Editing a minibinder against a bacterial DUF3850 domain-containing protein

Target sequence: MNHELKTWPPYYQAIIDGKKRFEIRKNDRCFSIGDVLRLREYDPAKELDPITEKYTGRYCYVRVDYVLSDFLALEEDYVAMSITLIN

Starting binder: SEFKELIKEYDELELPGMAEAAQLARIIIKNGAEKKFREMAEDLLKLELEYFKKNGDKEGIEKFRSALEKLNELVEKHGFKKFEKVEELLKQ

Predicted complex (target, then binder):
């Protein structure tokens, strides 16, 4: 299943550089192992565009390799995911 | 929980790095300090601060400073070290 997530520029860059291999997000989409995430670079400092909004135009795909859910150390509504860059 | 309210506040303030770091801090507290989780949290915080500095966002830096103070108080309350390296970067 595919999901789309906003990712601020420094975290986007860390992910494509292979330095950030995880995401901790509110589980509002039922993330599962094998899911593909489309991470769209979203810059709050960008001027709002009527078409592109605050998206910079960069995006990447990552695969969810593992999902840590119902883990007592995380807040109830959250999951931790390991991710691998696709490309 | 105290982390739930803090994380919700950080999401509303648009501090996603601080919010993710707070989740990692919760993991550290609940499972005992793990060097890797602390390093991950520190990296997220440094990236967010650098983003605000790079953009000349004085309001963002002040939000970050206030948020870090609250996170550090909570982490210390639970017997773990503050994110002191990030505090030092705020002084630069």
């Amino acid at each position: 299943m595919n999901h789309e997530l906003k990712t601020w520029p420094p975290y986007y860059q860390a992910i494509i550089d292979g330095k950030k291999r995880f995401e901790i997000r509110k589980n509002d989409r039922c993330f599962s192992i094998g899911d593909v995430l489309r991470l769209r670079e979203y810059d709050p400092a960008k001027e709002l565009d009527p078409i592109t909004e605050k998206y910079t135009g960069r995006y990447c795909y990552v695969r969810v390799d593992y999902v840590l859910s119902d883990f007592l150390a995380l807040e109830e509504d959250y999951v931790a995911m390991s991710i691998t860059l696709i490309n | 929980s105290e982390f739930k309210e803090l994380i919700k506040e950080y999401d509303e303030l648009e501090l996603p790095g601080m919010a993710e770091a707070a989740q990692l801090a919760r993991i550290i507290i609940k499972n005992g300090a793990e060097k890797k989780f602390r390093e991950m949290a520190e990296d997220l915080l440094k990236l967010e601060l650098e983003y605000f500095k790079k953009n000349g966002d004085k309001e963002g830096i002040e939000k970050f400073r206030s948020a870090l103070e609250k996170l550090n108080e909570l982490v210390e309350k639970h017997g773990f070290k503050k994110f002191e390296k990030v505090e030092e970067l705020l002084k630069q």

All structures and outcomes here were computed, and none was measured in an experiment.

Trial 1. The predicted interaction with the target suffered greatly in the Q23D/R26N/L47I variant, compared with the starting design, which remained the baseline. No reliable complex emerged. Binder Q23 had rested against target I24 and Y78, and binder L47 against target P10 and Y11. Binder R26 had formed a salt bridge with target E75 and hydrogen bonds to the backbone of target residues 72 to 74. Shorter side chains may have fallen short of these partners, but the edits could not be judged separately.

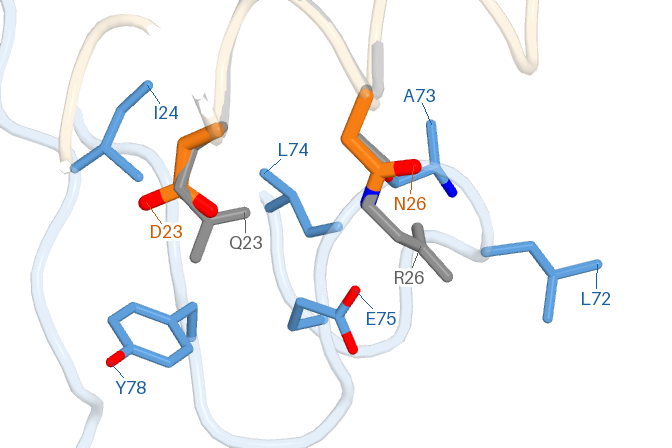
R26N and Q23D, laid onto the earlier pose near target I24, L72 to E75 and Y78, with old side chains gray, new ones orange and target residues blue. These views use one predicted model apiece and draw its polar contacts as dashes; the discussion ignores those that don't recur across predictions.

Trial 2. The binder with K4A/E14H/E20H was expected to bind far less avidly than the baseline, and it could not be placed with confidence. Binder K4 had touched target E75, and binder E14 target W8. Binder E20 had paired with target K20 and hydrogen-bonded to the backbone of target I24. Histidine lacks the negative charge for that salt bridge, one plausible cause of the decline.

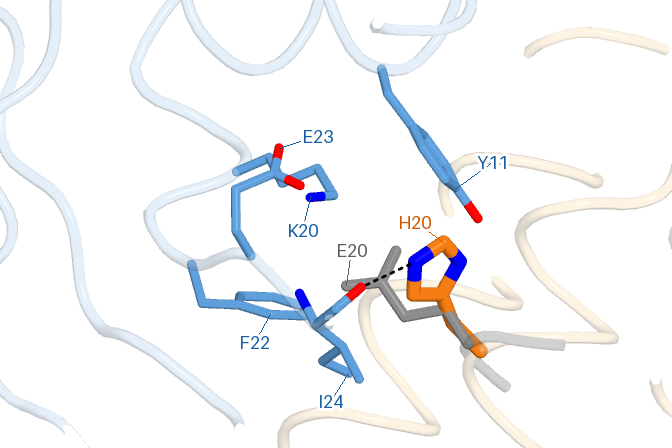
E20H beside target K20, F22, E23 and I24.

Trial 3. After E48S, the predicted affinity was about the same, and the baseline was kept. Binder E48 had hydrogen-bonded to target Y11, whereas serine only grazed target P10 and Y11. Binder P16 gained contact with target Y11, while binder L47 and Y51 lost some nearby contacts. The glutamate's hydrogen bond therefore seemed dispensable.

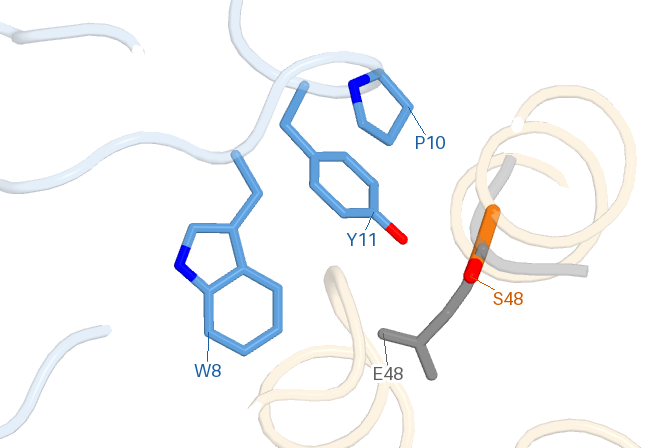
E48S near target W8, P10 and Y11.

Trial 4. With Q23Y in place, modelled binding was much stronger than for the baseline, and this variant replaced it. The tyrosine, in the binder's second helix, kept the glutamine's contacts with target I24 and Y78 and also reached target A80. A broad aromatic ring probably covered this largely nonpolar strand surface better than an amide could. The gain came even though binder S1 and K4 lost their hydrogen bonds to target E75.

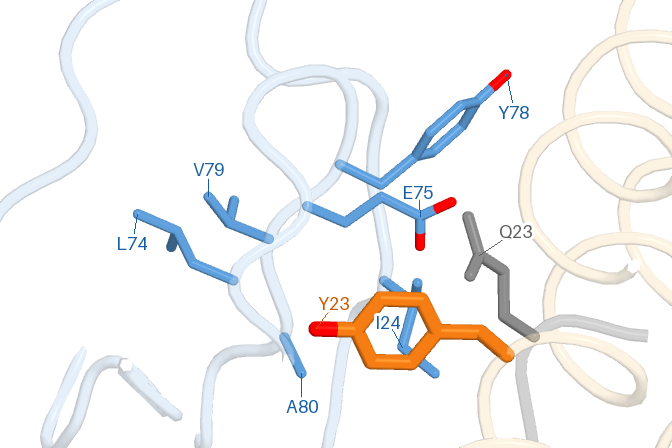
Q23Y among target I24, Y78, V79 and A80.

Trial 5. According to the prediction, K4R/R26V/E48Y made the binder much worse at holding the target, and no dependable pose was found. In the baseline, binder K4 lay against target E75, binder R26 only brushed target L74 and E75, and binder E48 bonded to target Y11. Those modest contacts did not explain so large a drop. Valine's low helix propensity or tyrosine's bulk may have contributed.

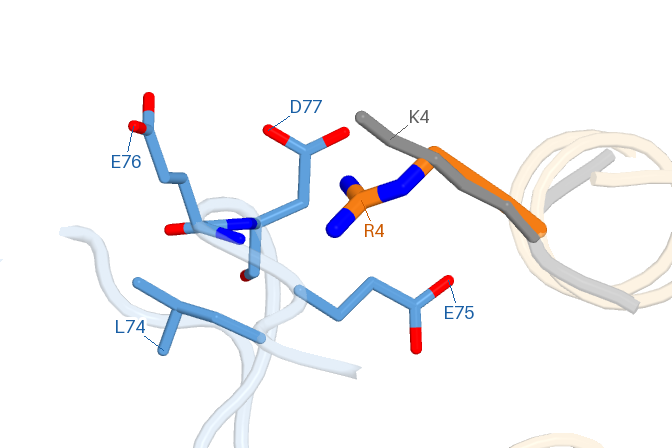
K4R, laid onto the earlier pose, near target L74, E75, E76 and D77.

Trial 6. The computed interaction suffered severely with D11Y/Y23K/R26L, leaving the binder's placement uncertain. The edits removed binder D11, which had hydrogen-bonded to target Y78, and binder Y23, which had covered target I24, Y78 and A80. Binder R26 had made little contact. A flexible, charged lysine was probably a poor substitute for the ring, although the effect of that edit was not isolated.

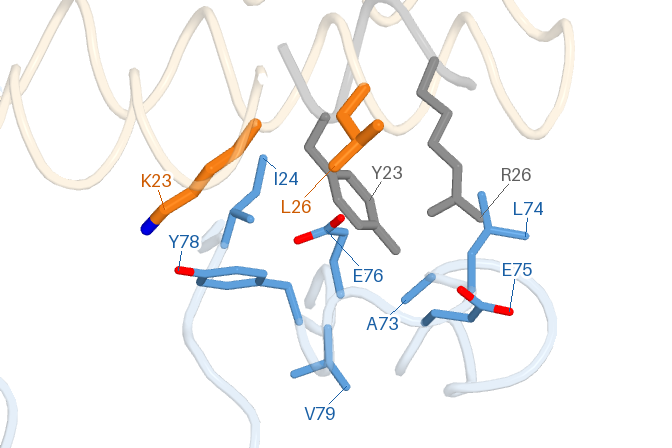
Y23K and R26L near target I24, L74, E75 and Y78.

Trial 7. The K30N/N31K/Y51K binder was predicted to bind far less avidly than the baseline and yielded no trustworthy complex. Binder K30 and N31 had lacked lasting contacts with the target, so suspicion fell on Y51 in the binder's third helix. Its ring had sat against target W8, P9 and P10, and it had hydrogen-bonded to target D43 and the backbone of target A45. Lysine could in principle pair with the aspartate, but offered no flat face for the tryptophan and prolines.

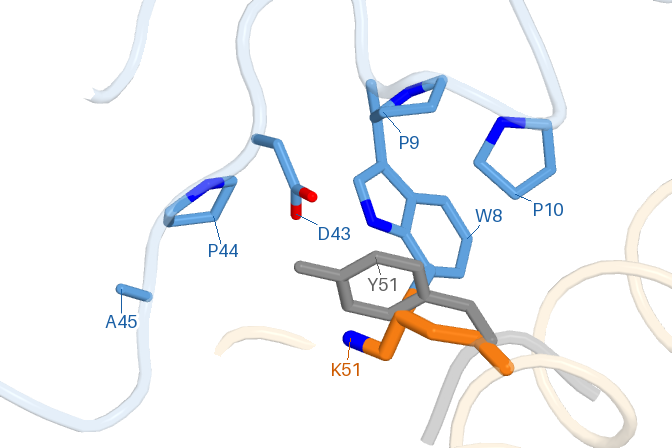
Y51K beside target W8, P9, P10, D43 and A45.

Trial 8. After Y23R/E48A/Y51R, the computed affinity was far lower, with no convincing binding pose. Both of the binder's interface tyrosines had been replaced, one facing target I24, Y78 and A80 and the other target W8, P9 and P10. Because binder E48 had already given up its bond to target Y11 harmlessly in trial 3, exchanging these rings for charged side chains was the likelier cause.

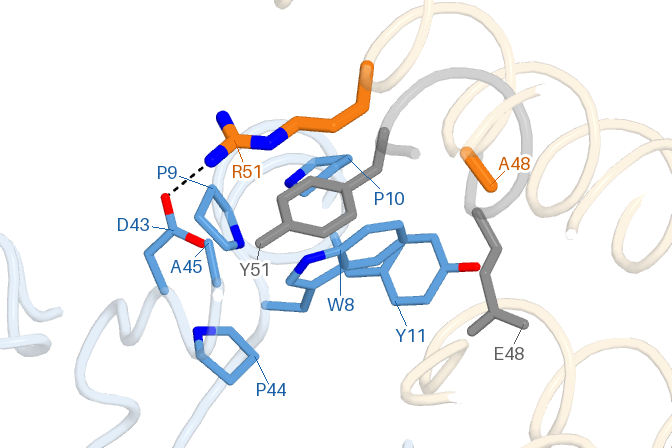
Y51R and E48A near target W8, P9, P10, Y11 and D43.

Trial 9. With I28M/R38K in place, predicted binding was stronger than for the baseline, and both edits were carried forward. Binder positions 28 and 38, in the second and third helices, made no sustained contact with the target before or after. The contacts thus did not account for the gain. An indirect effect on how the helices sat together was possible.

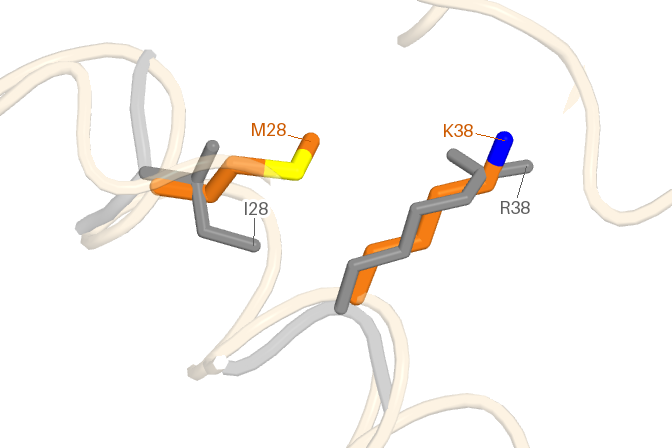
I28M and R38K, with no target residue close enough to be drawn.

Trial 10. In the model, L47I/E48D/F52Y left the binder much worse at holding the target, and the edits were dropped. Local contacts survived: binder I47 still met target P10 and Y11, binder D48 bonded to target Y11 and reached target W8, and binder Y52 stayed against that tryptophan. Elsewhere, however, binder E20 lost its salt bridge to target K20, and binder D11 and E14 lost packing against target Y78 and W8, respectively. These conservative substitutions may have disturbed the fit of the wider interface.

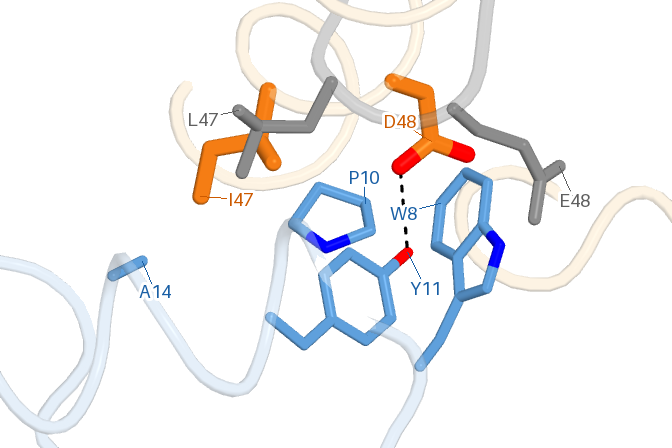
L47I and E48D near target W8, P10, Y11 and A14.

Trial 11. The modelled interaction of the target with the E20D/Y23R/E48T variant suffered badly. Binder D20 still touched target I24, but lost the backbone hydrogen bond there and the salt bridge to target K20, probably for lack of reach. Binder R23 left target I24, V79 and A80, bonding instead to target E75 and Y78, while binder I7 and D11 lost hold of target Y78. Binder T48 kept the bond to target Y11. The new polar contacts apparently did not make up for the lost ones.

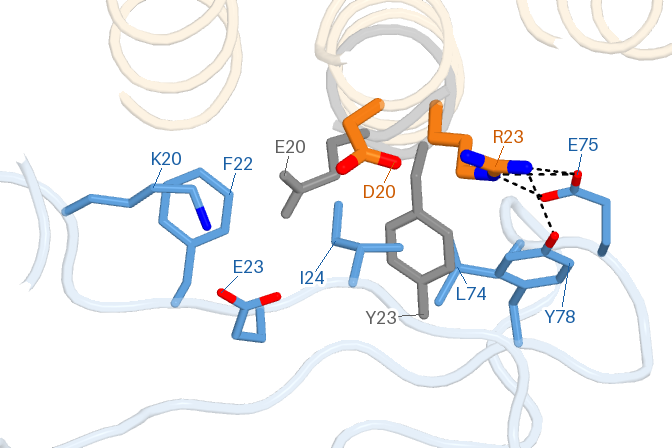
Y23R and E20D near target K20, I24, E75 and Y78.

Trial 12. The binder carrying E14L/Y23I/L44F was expected to bind much less avidly than the baseline. Its pose shifted, and binder E20 came away from target I24. Binder I23 touched only target I24, where tyrosine had also spanned target Y78, V79 and A80. Binder F44 kept target Y11 but lost target K20 and F22, and binder L14 no longer held target W8. Hydrophobicity alone seemed insufficient without the matching shape.

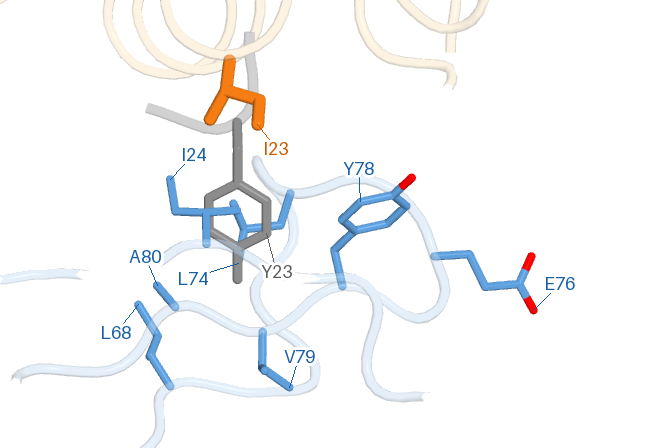
Y23I near target I24, Y78, V79 and A80.

Trial 13. After A19V/R26Q/K46L, the predicted affinity was higher, and this variant became the baseline. Binder V19 reached target Y78, which alanine had not steadily touched. Binder Q26 lay against target E75, giving up the salt bridge that arginine had by then formed with target E76. Binder position 46 stayed out of contact. Binder P16 also gained target Y11, while binder E14 lost target W8. Extra nonpolar contact with target Y78 was a plausible source of the gain, though no edit was tested alone.

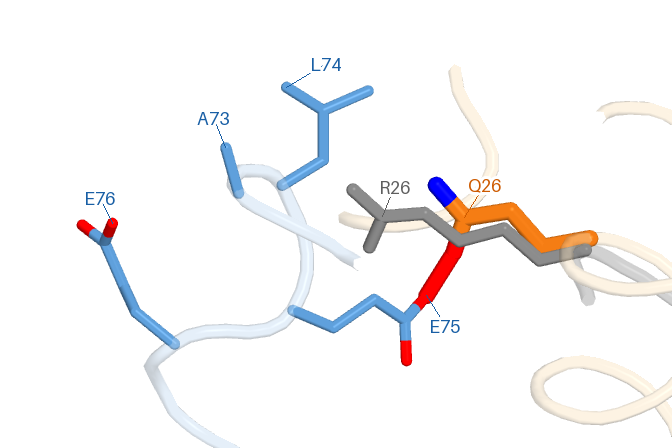
R26Q beside target A73, L74, E75 and E76.

Trial 14. With K4L/K8R/K30R in place, computed binding was about the same as for the baseline, which was retained. Binder K4 and K8 had scarcely reached the target. Now binder L4 lay against target E75, D77 and Y78, and binder R8 formed a salt bridge with target D77. Binder R30 exchanged contact with target L72 for a hydrogen bond to the backbone of target A73. These peripheral contacts may have been too exposed to water to add much.

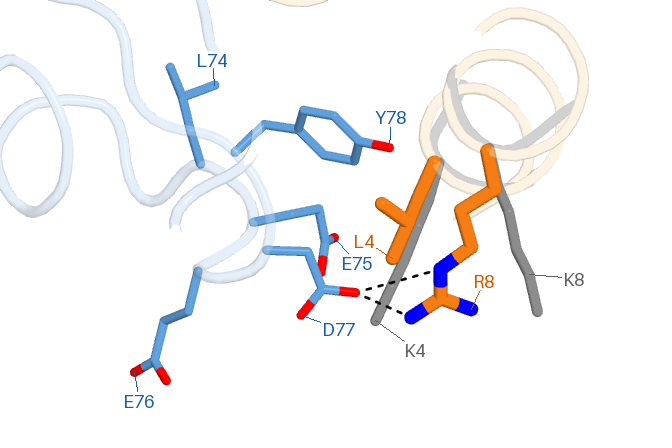
K4L and K8R near target E75, D77 and Y78.

Trial 15. The prediction was that D11Q/K30L/Y51E made the binder far worse at holding the target. Binder Q11 kept the hydrogen bond to target Y78 but no longer nestled against it, and binder L30 only skimmed target L72. Of the tyrosine's former contacts, binder E51 retained just target P10, and it brought a negative charge close to target D43. Binder G17 also lost its backbone bond to target Y11. Loss of the ring, compounded by repulsion, was the likeliest explanation.

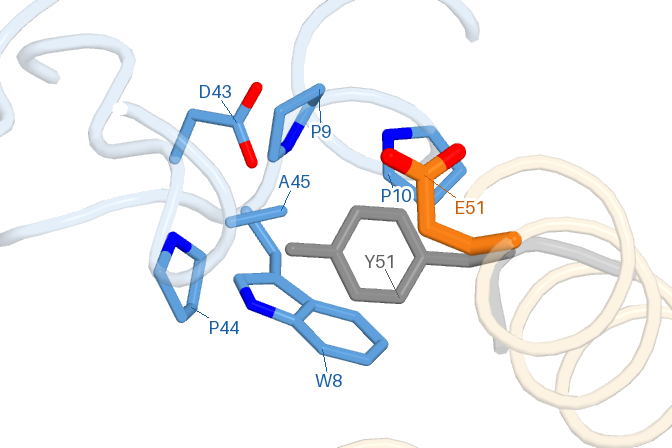
Y51E beside target W8, P9, P10, D43 and A45.

Trial 16. The predicted interaction suffered heavily with I7T/E14D/Y51K, and the complex could not be modelled reliably. Binder I7 had leaned on target Y78, whereas binder E14 had hardly touched target W8. Binder Y51 was again removed from its site between target W8, P9, P10, D43 and A45. Large losses had now accompanied either charge at this position, suggesting that the tyrosine itself mattered, although other edits were always present.

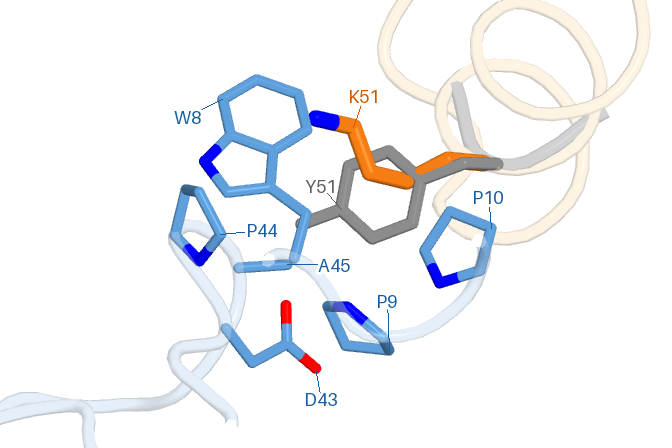
Y51K, laid onto the earlier pose, near target W8, P9, P10, D43 and A45.

Trial 17. The Y23R/L47F binder was predicted to bind far less avidly than the baseline. Binder R23 hydrogen-bonded to target Y78 but abandoned target I24 and A80. Binder F47 kept target Y11 and traded target P10 for target A14, K19 and K20. Meanwhile, binder I7 lost contact with target Y78, and binder D11 lost its hydrogen bond to it. As in trial 11, arginine seemed unable to stand in for the ring, though the bulkier phenylalanine may have shared the blame.

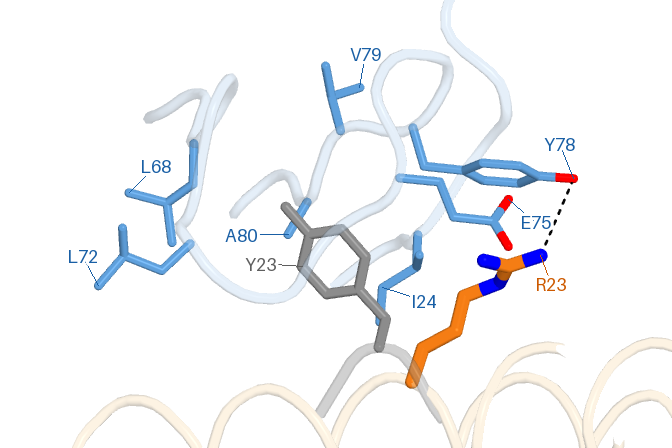
Y23R near target I24, Y78, V79 and A80.

The best design was the one from trial 13, carrying A19V/Q23Y/R26Q/I28M/R38K/K46L. Its interface was modelled with confidence, and its predicted binding was far stronger than that of the starting design.

Final binder: SEFKELIKEYDELELPGMVEAAYLAQIMIKNGAEKKFKEMAEDLLLLELEYFKKNGDKEGIEKFRSALEKLNELVEKHGFKKFEKVEELLKQ

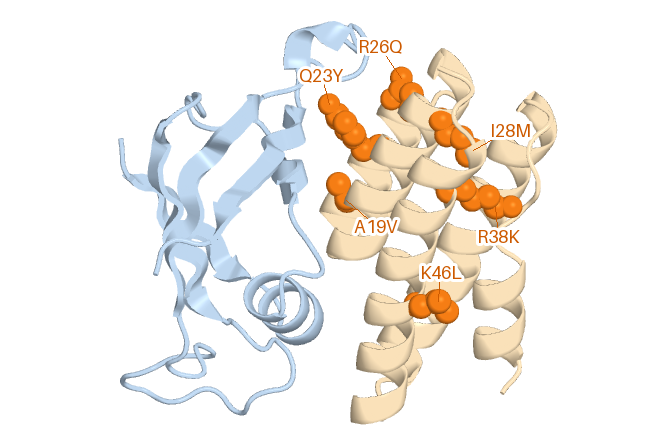
The whole final complex, with the target pale blue, the binder pale orange and side chains that differ from the start shown as orange spheres.

Overall, the predictions favored a binder with a tyrosine on each of two target patches. Binder Y23 covered target I24, Y78 and A80 and was the only edit shown to help on its own. Binder Y51 combined ring contact with target W8, P9 and P10 with hydrogen bonds to target D43 and A45. Around target Y78, the favored design placed nonpolar I7 and V19 and a hydrogen-bonding D11. Between the patches, binder E20 reached target K20 and the backbone of target I24, while binder L24, M40, L44 and L47 gave aliphatic cover to target P10, Y11, F22 and I24.

The predictions argued against charged residues at binder positions 23 and 51, isoleucine at 23, replacing the glutamate at 20, and reshaping the leucines at 44 and 47, although all of this evidence came from combined edits. They tolerated serine at binder position 48 and glutamine at 26, and extra contacts along target residues 73 to 77 brought no clear benefit.